# Side-chain swaps in a minibinder against an E. coli putative GTP-binding protein

The starting design was a 93-residue minibinder with three helices and one strand, set against a putative GTP-binding protein from Escherichia coli.

Target: MVPSRCPAKKLNLIPSMASIQTTLVNNEVSKPLFDMAKGETPFEINSRIGYSGDSSSDISLKPLNYEQKDEKVAFSGGEFQLNADRDGKAISLSGEAQSGRIDAVNEYNQKVQLTF

Starting design: SEKEELKEELAKFARKIALRHIKIFFDSPLEELKDMLEKMKDEDDRKAIERIIDRIAKLVEKADIKSEVRVKVDDKNYSIVISLLERLKKYLQ

Co-folded model of the target and the binder:
């Protein structure tokens, strides 16, 4: 029997004074976001505060999809890292290039698309 | 104990920092999308897309999130934690 949940392995390897795991609660308020992720948790964020006062977050975002008759939204998701210095003034965000598409219909029933 | 009080205080500010990181992360792509919307020539097209973006942004804003925090406070780092808590309070103002 393997304790397959060694959840603190990265916490022990990273010298930090605090670690925070932030998740979306699966309830009626958040259900539309879970639906966009096909019933899975749409994101997970793991944050750390170092002894020098700097902080960082690793962010995992699932692909999100929404489709109604005239509306479609697709977002590729990805893995990202946010870093902040101890004064909160130097903030950087890095990660994979994101892509997405929004399809809609305007007031004159004409199709509109935004890709990014 | 004093150590437990320090742990609770650190956990409180750690949650605030995590929430700030979450806000920054979600605000960045919204700002990029707004820039792209400003480049759309047709106002009716722009409004149709903007309405969908606003709906998604509200879903994210209203989403119920929770944070589980673990803190390390021991005899070796006690004074460092106190010093950094004072800076963390300034960071969140």
């Amino acid at each position: 029997m393997v304790p397959s949940r060694c959840p603190a392995k990265k916490l022990n390897l990273i010298p930090s004074m605090a670690s925070i795991q932030t998740t979306l609660v699966n309830n009626e308020v958040s259900k539309p976001l879970f639906d966009m992720a096909k019933g899975e948790t749409p994101f997970e964020i793991n944050s750390r505060i170092g002894y020098s006062g700097d902080s960082s977050s690793d962010i995992s975002l699932k692909p999100l999809n929404y489709e109604q008759k005239d509306e479609k939204v697709a977002f590729s998701g990805g893995e990202f890292q946010l870093n902040a210095d101890r004064d909160g003034k130097a903030i950087s965000l890095s990660g994979e290039a994101q892509s997405g598409r929004i399809d809609a219909v305007n007031e004159y029933n004409q199709k509109v698309q935004l890709t990014f | 104990s004093e150590k437990e009080e320090l742990k609770e205080e650190l956990a409180k500010f750690a949650r605030k920092i995590a929430l700030r990181h979450i806000k920054i992360f979600f605000d960045s792509p919204l700002e990029e999308l707004k820039d792209m919307l400003e480049k759309m020539k047709d106002e009716d097209d722009r409004k149709a897309i903007e309405r969908i973006i606003d709906r998604i942004a509200k879903l994210v804003e209203k989403a119920d999130i929770k944070s589980e925090v673990r803190v390390k406070v021991d005899d070796k780092n006690y004074s460092i934690v106190i010093s950094l808590l004072e800076r963390l309070k300034k960071y969140l103002q």

The binder's strand paired through backbone hydrogen bonds with the target stretch from Met17 to Val25. Helices 1 and 2 covered largely hydrophobic strand surfaces, while helix 3 reached the target loops around Tyr51 and Asp87. All structures and binding changes here were computed, not measured.

## Variant 1: A14K/D64N/I65Y

Ala14 in helix 1 touched target Ile20, loop residue Asp64 hydrogen-bonded to target Val25, Asn27 and Ser30, and strand residue Ile65 met target Thr22. The swaps were predicted to diminish binding greatly. Tyr65 reached more surface, but Asn64 lost the Ser30 bond and Lys14 found no steady partner. A long, charged side chain probably suited that nonpolar site poorly.

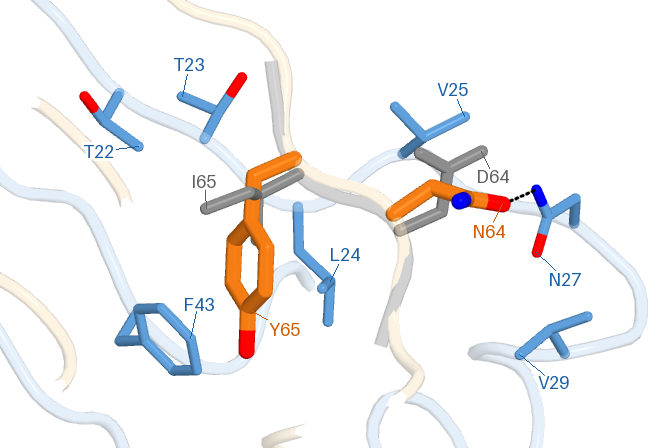
D64N and I65Y near target Thr22, Val25 and Phe43, with old side chains gray, new ones orange and target residues blue. Here and below, any dashes link polar atoms that lie close in one sampled model; the text follows the consensus of the predictions, so the two can differ.

## Variant 2: S67V/V73F/R87K

Strand residue Ser67 hydrogen-bonded to target Thr22, loop residue Val73 had no steady partner, and Arg87 in helix 3 formed a salt bridge with target Asp87. Predicted binding hardly moved. Both polar links disappeared, perhaps offset by Phe73 settling against target Tyr51.

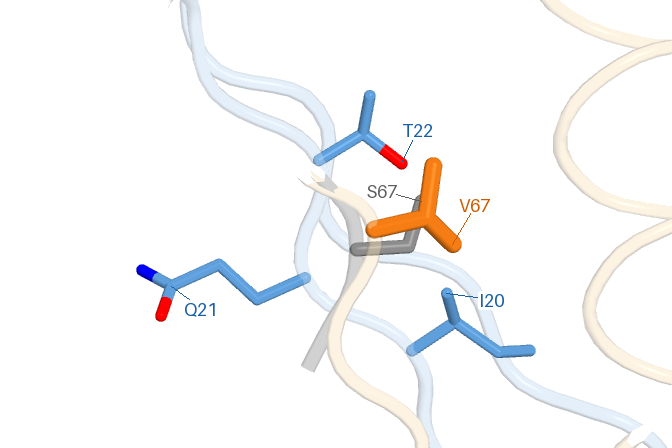
S67V beside target Ile20, Gln21 and Thr22.

## Variant 3: F26N/V69S/Y91H

Phe26 in helix 1 rested on target Phe43, strand residue Val69 on target Ile20, and Tyr91 in helix 3 on target Asp87 and Gly88. This set was predicted to diminish binding. His91 gained a hydrogen bond to Asp87, but Asn26 and Ser69 gave up hydrophobic packing, the likely cost.

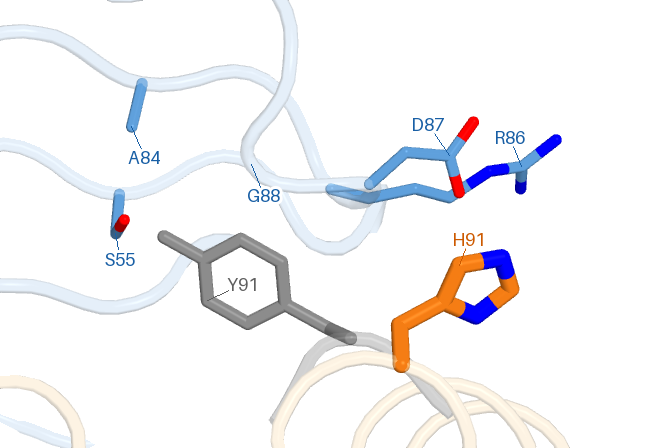
Y91H near target Arg86, Asp87 and Gly88.

## Variant 4: R20L/A63Y/D64H/E68I

Arg20 in helix 1 bonded to the backbone of target Gly88. Ala63 grazed target Val29, while Asp64 and Glu68 made backbone bonds with target Val25 and Gln21. The combination was predicted to diminish binding sharply. The binder shifted, with Ile68 now pairing with Val25 and His64 disengaged, suggesting that the strand had slipped out of register.

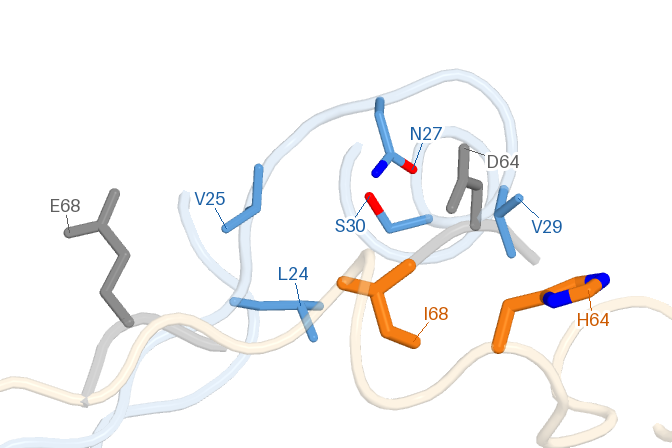
E68I and D64H near target Leu24, Val25 and Ser30, with the old binder overlaid on the new pose.

## Variant 5: A18L/I24L/I49L/V81H

In helix 1, Ala18 touched target Ile20, and Ile24 touched target Leu82 and Ile91. Binder Ile49 in helix 2 met target Ile102, Val112 and Leu114, and Val81 in helix 3 brushed target Met17. Together the swaps were predicted to diminish binding greatly. Leu49 kept its partners, but the pose changed and Leu18 lay on target Thr22. Extra bulk at position 18 may have displaced helix 1.

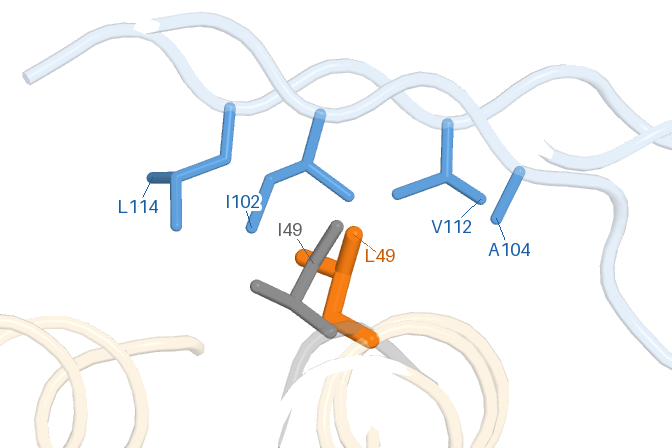
I49L among target Ile102, Val112 and Leu114.

## Variant 6: D44V/I49Y/E68S

Asp44 in helix 2 lay against target Asn106 and Tyr108, near the like-charged Glu107. Binder Ile49 covered the target's Val112 patch, and Glu68 paired with target Gln21. Predicted binding stayed about level. Val44 removed the charge repulsion and Tyr49 bonded to the backbone of target Gln113, without evident benefit. Ser68 kept the pairing, which uses only backbone atoms.

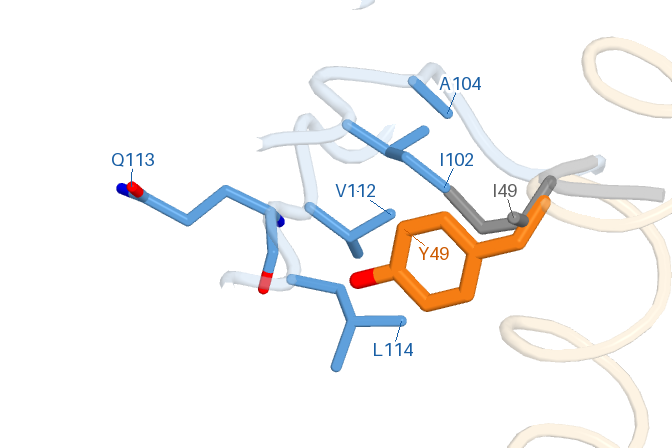
I49Y beside target Ile102, Gln113 and Leu114.

## Variant 7: L10F/K66Q/Y91Q

Leu10 in helix 1 touched target Met17, strand residue Lys66 met target Thr23 and Val25, and Tyr91 lay on target Asp87 and Gly88. These swaps were predicted to boost binding, and the variant replaced the starting design as the running best. Phe10 spread across target Met17, Ala18 and Ile49, Gln91 bonded to the backbone of target Arg86, and Gln66 retained the old contacts. The broader ring or the new bond may have helped, though neither was tested alone.

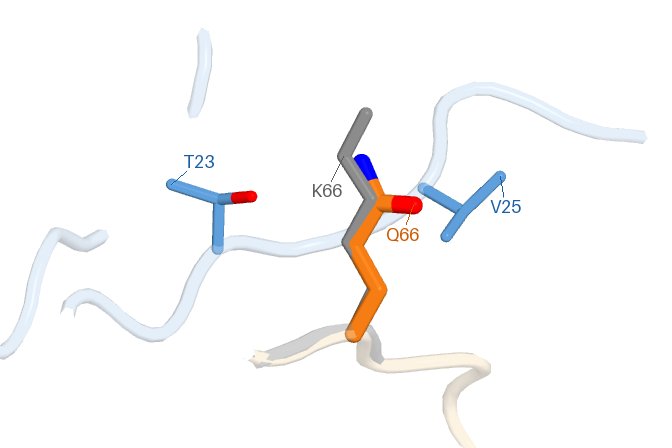
K66Q beside target Thr23 and Val25.

## Variant 8: I49F/R55K/R87K

Binder Ile49 occupied its hydrophobic patch, while Arg55 in helix 2 and Arg87 formed salt bridges with target Glu71 and Asp87. Predicted binding roughly matched the running best. Phe49 added target Ala104 and Gln113, Lys55 kept its bridge, and Lys87 lost its own. The patch apparently accommodated a ring.

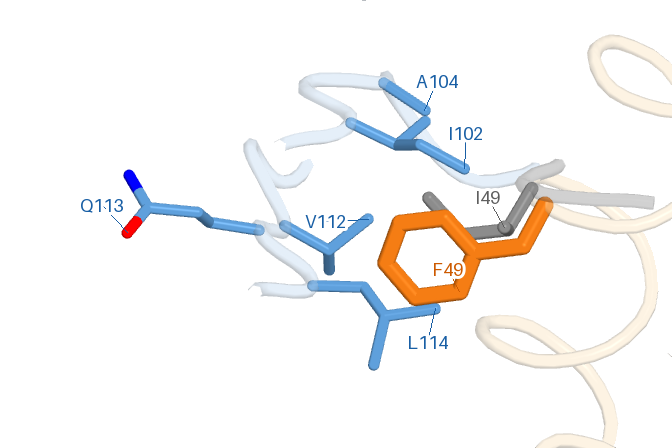
I49F among target Ala104, Val112 and Gln113.

## Variant 9: A14L/H21W/R51Y/E68Q

His21 in helix 1 hydrogen-bonded to target Ser55 and Ser57. Ala14 and Glu68 met target Ile20 and Gln21, and Arg51 in helix 2 lacked a steady partner. The variant was predicted to diminish binding severely. In a shifted pose, Trp21 lay on target Leu93 and Gln68 paired with target Val25. Larger residues at 14 and 21 probably could not fit the original sites.

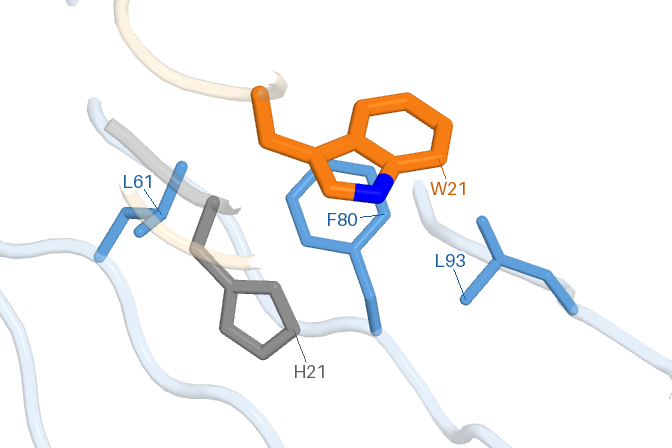
H21W near target Leu61, Phe80 and Leu93, with the old binder overlaid on the new pose.

## Variant 10: V60F/V73F/D74H

Val60 in helix 2 just reached target Leu33, and loop residues Val73 and Asp74 made no lasting contact. The prediction was essentially unchanged. Phe60 engaged target Leu33 and Phe43, and Phe73 met target Tyr51. Losses elsewhere, including binder Leu84 leaving target Met17, may have cancelled these gains.

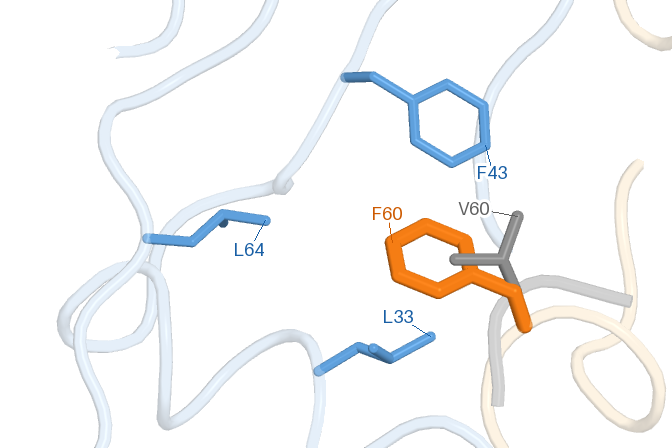
V60F near target Leu33, Phe43 and Leu64.

## Variant 11: A14P/F26Q/L33A/L59K

Along helix 1, Ala14, Phe26 and Leu33 touched target Ile20, Phe43 and Phe116, respectively. Leu59 in helix 2 met target Pro32 and Leu33. Swapping all four was predicted to diminish binding greatly. Gln26 lost its partner, and Lys59 kept only Pro32. Pro14 still touched the target, but proline lacks a backbone NH and may have distorted the helix.

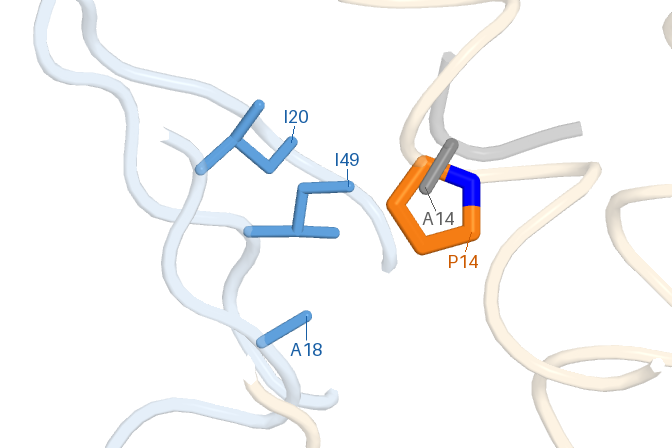
A14P beside target Ala18, Ile20 and Ile49.

## Variant 12: H21L/D64A/I65P/K72E

His21 bonded to the two target serines, Ile65 touched target Thr22 and Leu24, and Asp64 and Lys72 secured the strand pairing at target Val25 and Met17. These changes were predicted to diminish binding steeply. The binder moved, Leu21 lost the serine bonds, Pro65 disengaged, and Glu72 paired with target Ser19. Losing a polar anchor while putting proline in the strand plausibly upset the alignment.

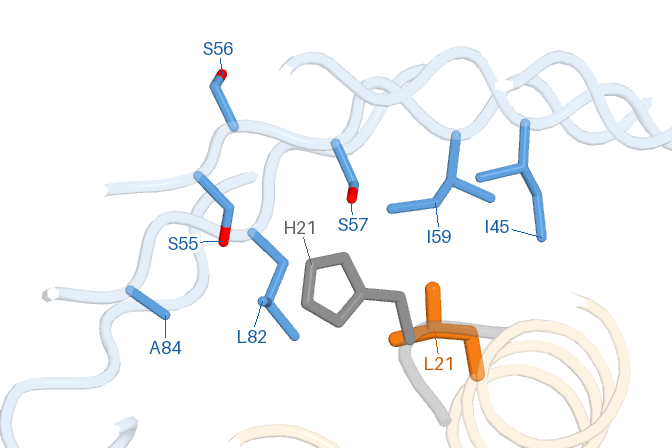
H21L among target Ile45, Ser55, Ser57 and Leu82.

## Variant 13: F25A/D44S/V69Q

Phe25 in helix 1 nestled against target Ile59, Phe80 and Leu93, Asp44 against target Asn106 and Tyr108, and Val69 against target Ile20. The trio was predicted to diminish binding. Ser44 and Gln69 gained hydrogen bonds to target Asn106 and Thr22, but Ala25 scarcely reached the hydrophobic cluster. The missing ring likely outweighed those bonds.

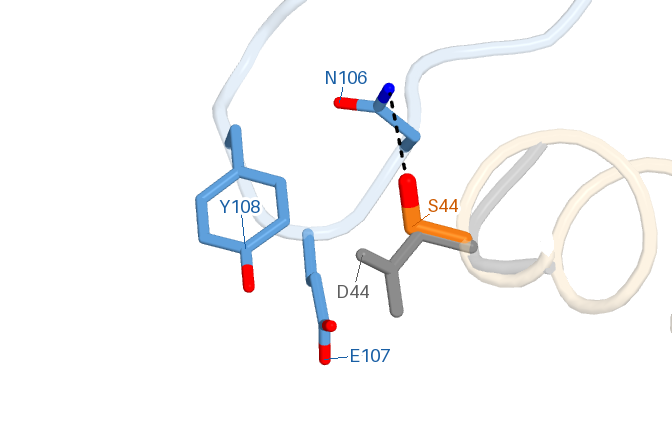
D44S beside target Asn106, Glu107 and Tyr108.

## Variant 14: D45S/D64V/V69I

Asp45 in helix 2 bonded to target Asn106, Asp64 bonded to target Val25 and Asn27, and Val69 touched target Ile20. Little change in binding was predicted. Ser45 preserved its bond, Ile69 met target Thr22, and Val64 traded its bonds for contact with target Phe43. Asp64 therefore seemed replaceable.

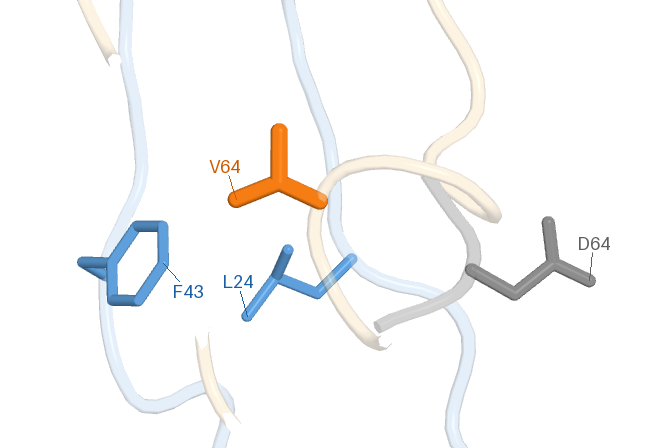
D64V near target Leu24 and Phe43, with the old binder overlaid on the new pose.

## Variant 15: H21T/F25V/D44Y/Q66Y

His21 held the target serines, Phe25 filled the neighboring cluster, Asp44 adjoined target Tyr108, and Gln66 paired with target Thr23. This variant was predicted to diminish binding. Both tyrosines added packing, but Thr21 lost the serine bonds and Val25 missed target Phe80 and Leu93. The shorter side chains probably lacked the necessary reach.

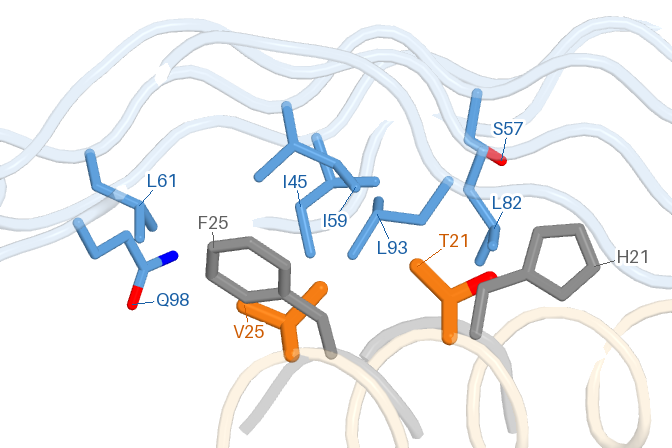
H21T and F25V near target Ser57, Ile59, Leu82 and Leu93.

## Variant 16: I22W/P29L/M40K/V60F

In helix 1, Ile22 touched target Thr22 and Ile45, while Pro29 had no steady partner. Loop residue Met40 grazed target Val112, and Val60 grazed target Leu33. The swaps were predicted to boost binding, giving a new running best. Trp22 lay on target Phe43 and Ile45, and Phe60 on target Leu33, Pro42, Phe43 and Leu64. Lys40 bonded to the backbone of target Gln113, while Leu29 made only glancing contact. Since V60F brought no net gain in variant 10, the benefit may have required both rings around Phe43, or the lysine's bond.

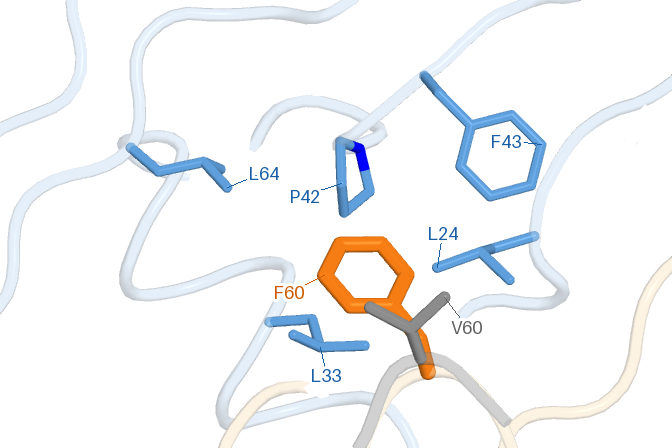
V60F among target Leu33, Pro42, Phe43 and Leu64.

## What this target wants from a binder

The overall best was variant 16, which carried L10F/K66Q/Y91Q together with I22W/P29L/M40K/V60F.

Final design: SEKEELKEEFAKFARKIALRHWKIFFDSLLEELKDMLEKKKDEDDRKAIERIIDRIAKLFEKADIQSEVRVKVDDKNYSIVISLLERLKKQLQ

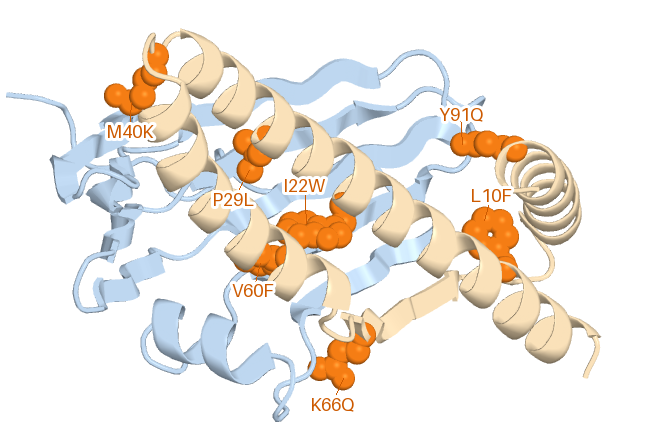
The final complex, with the target pale blue, the binder pale orange and side chains differing from the start as orange spheres.

Because swaps always came in groups, preferences at single positions remain inferences. On binder helix 1, the predictions favored small residues at 14 and 18 against target Ile20, histidine at 21 for target Ser55 and Ser57, and phenylalanine at 25 for the hydrophobic cluster. The gains came with aromatic residues at 10, near target Met17, and at 22 and 60, around target Phe43, along with hydrogen-bonding side chains at 40 and 91.

The predictions also favored a strand held in its original register, with a nonpolar residue at binder position 69. Positions 44, 49, 73 and 87 tolerated changes without clear reward. They disfavored combinations that crowded 14 or 18, replaced His21, shrank Phe25, made 26 polar, or put proline at 14 or 65.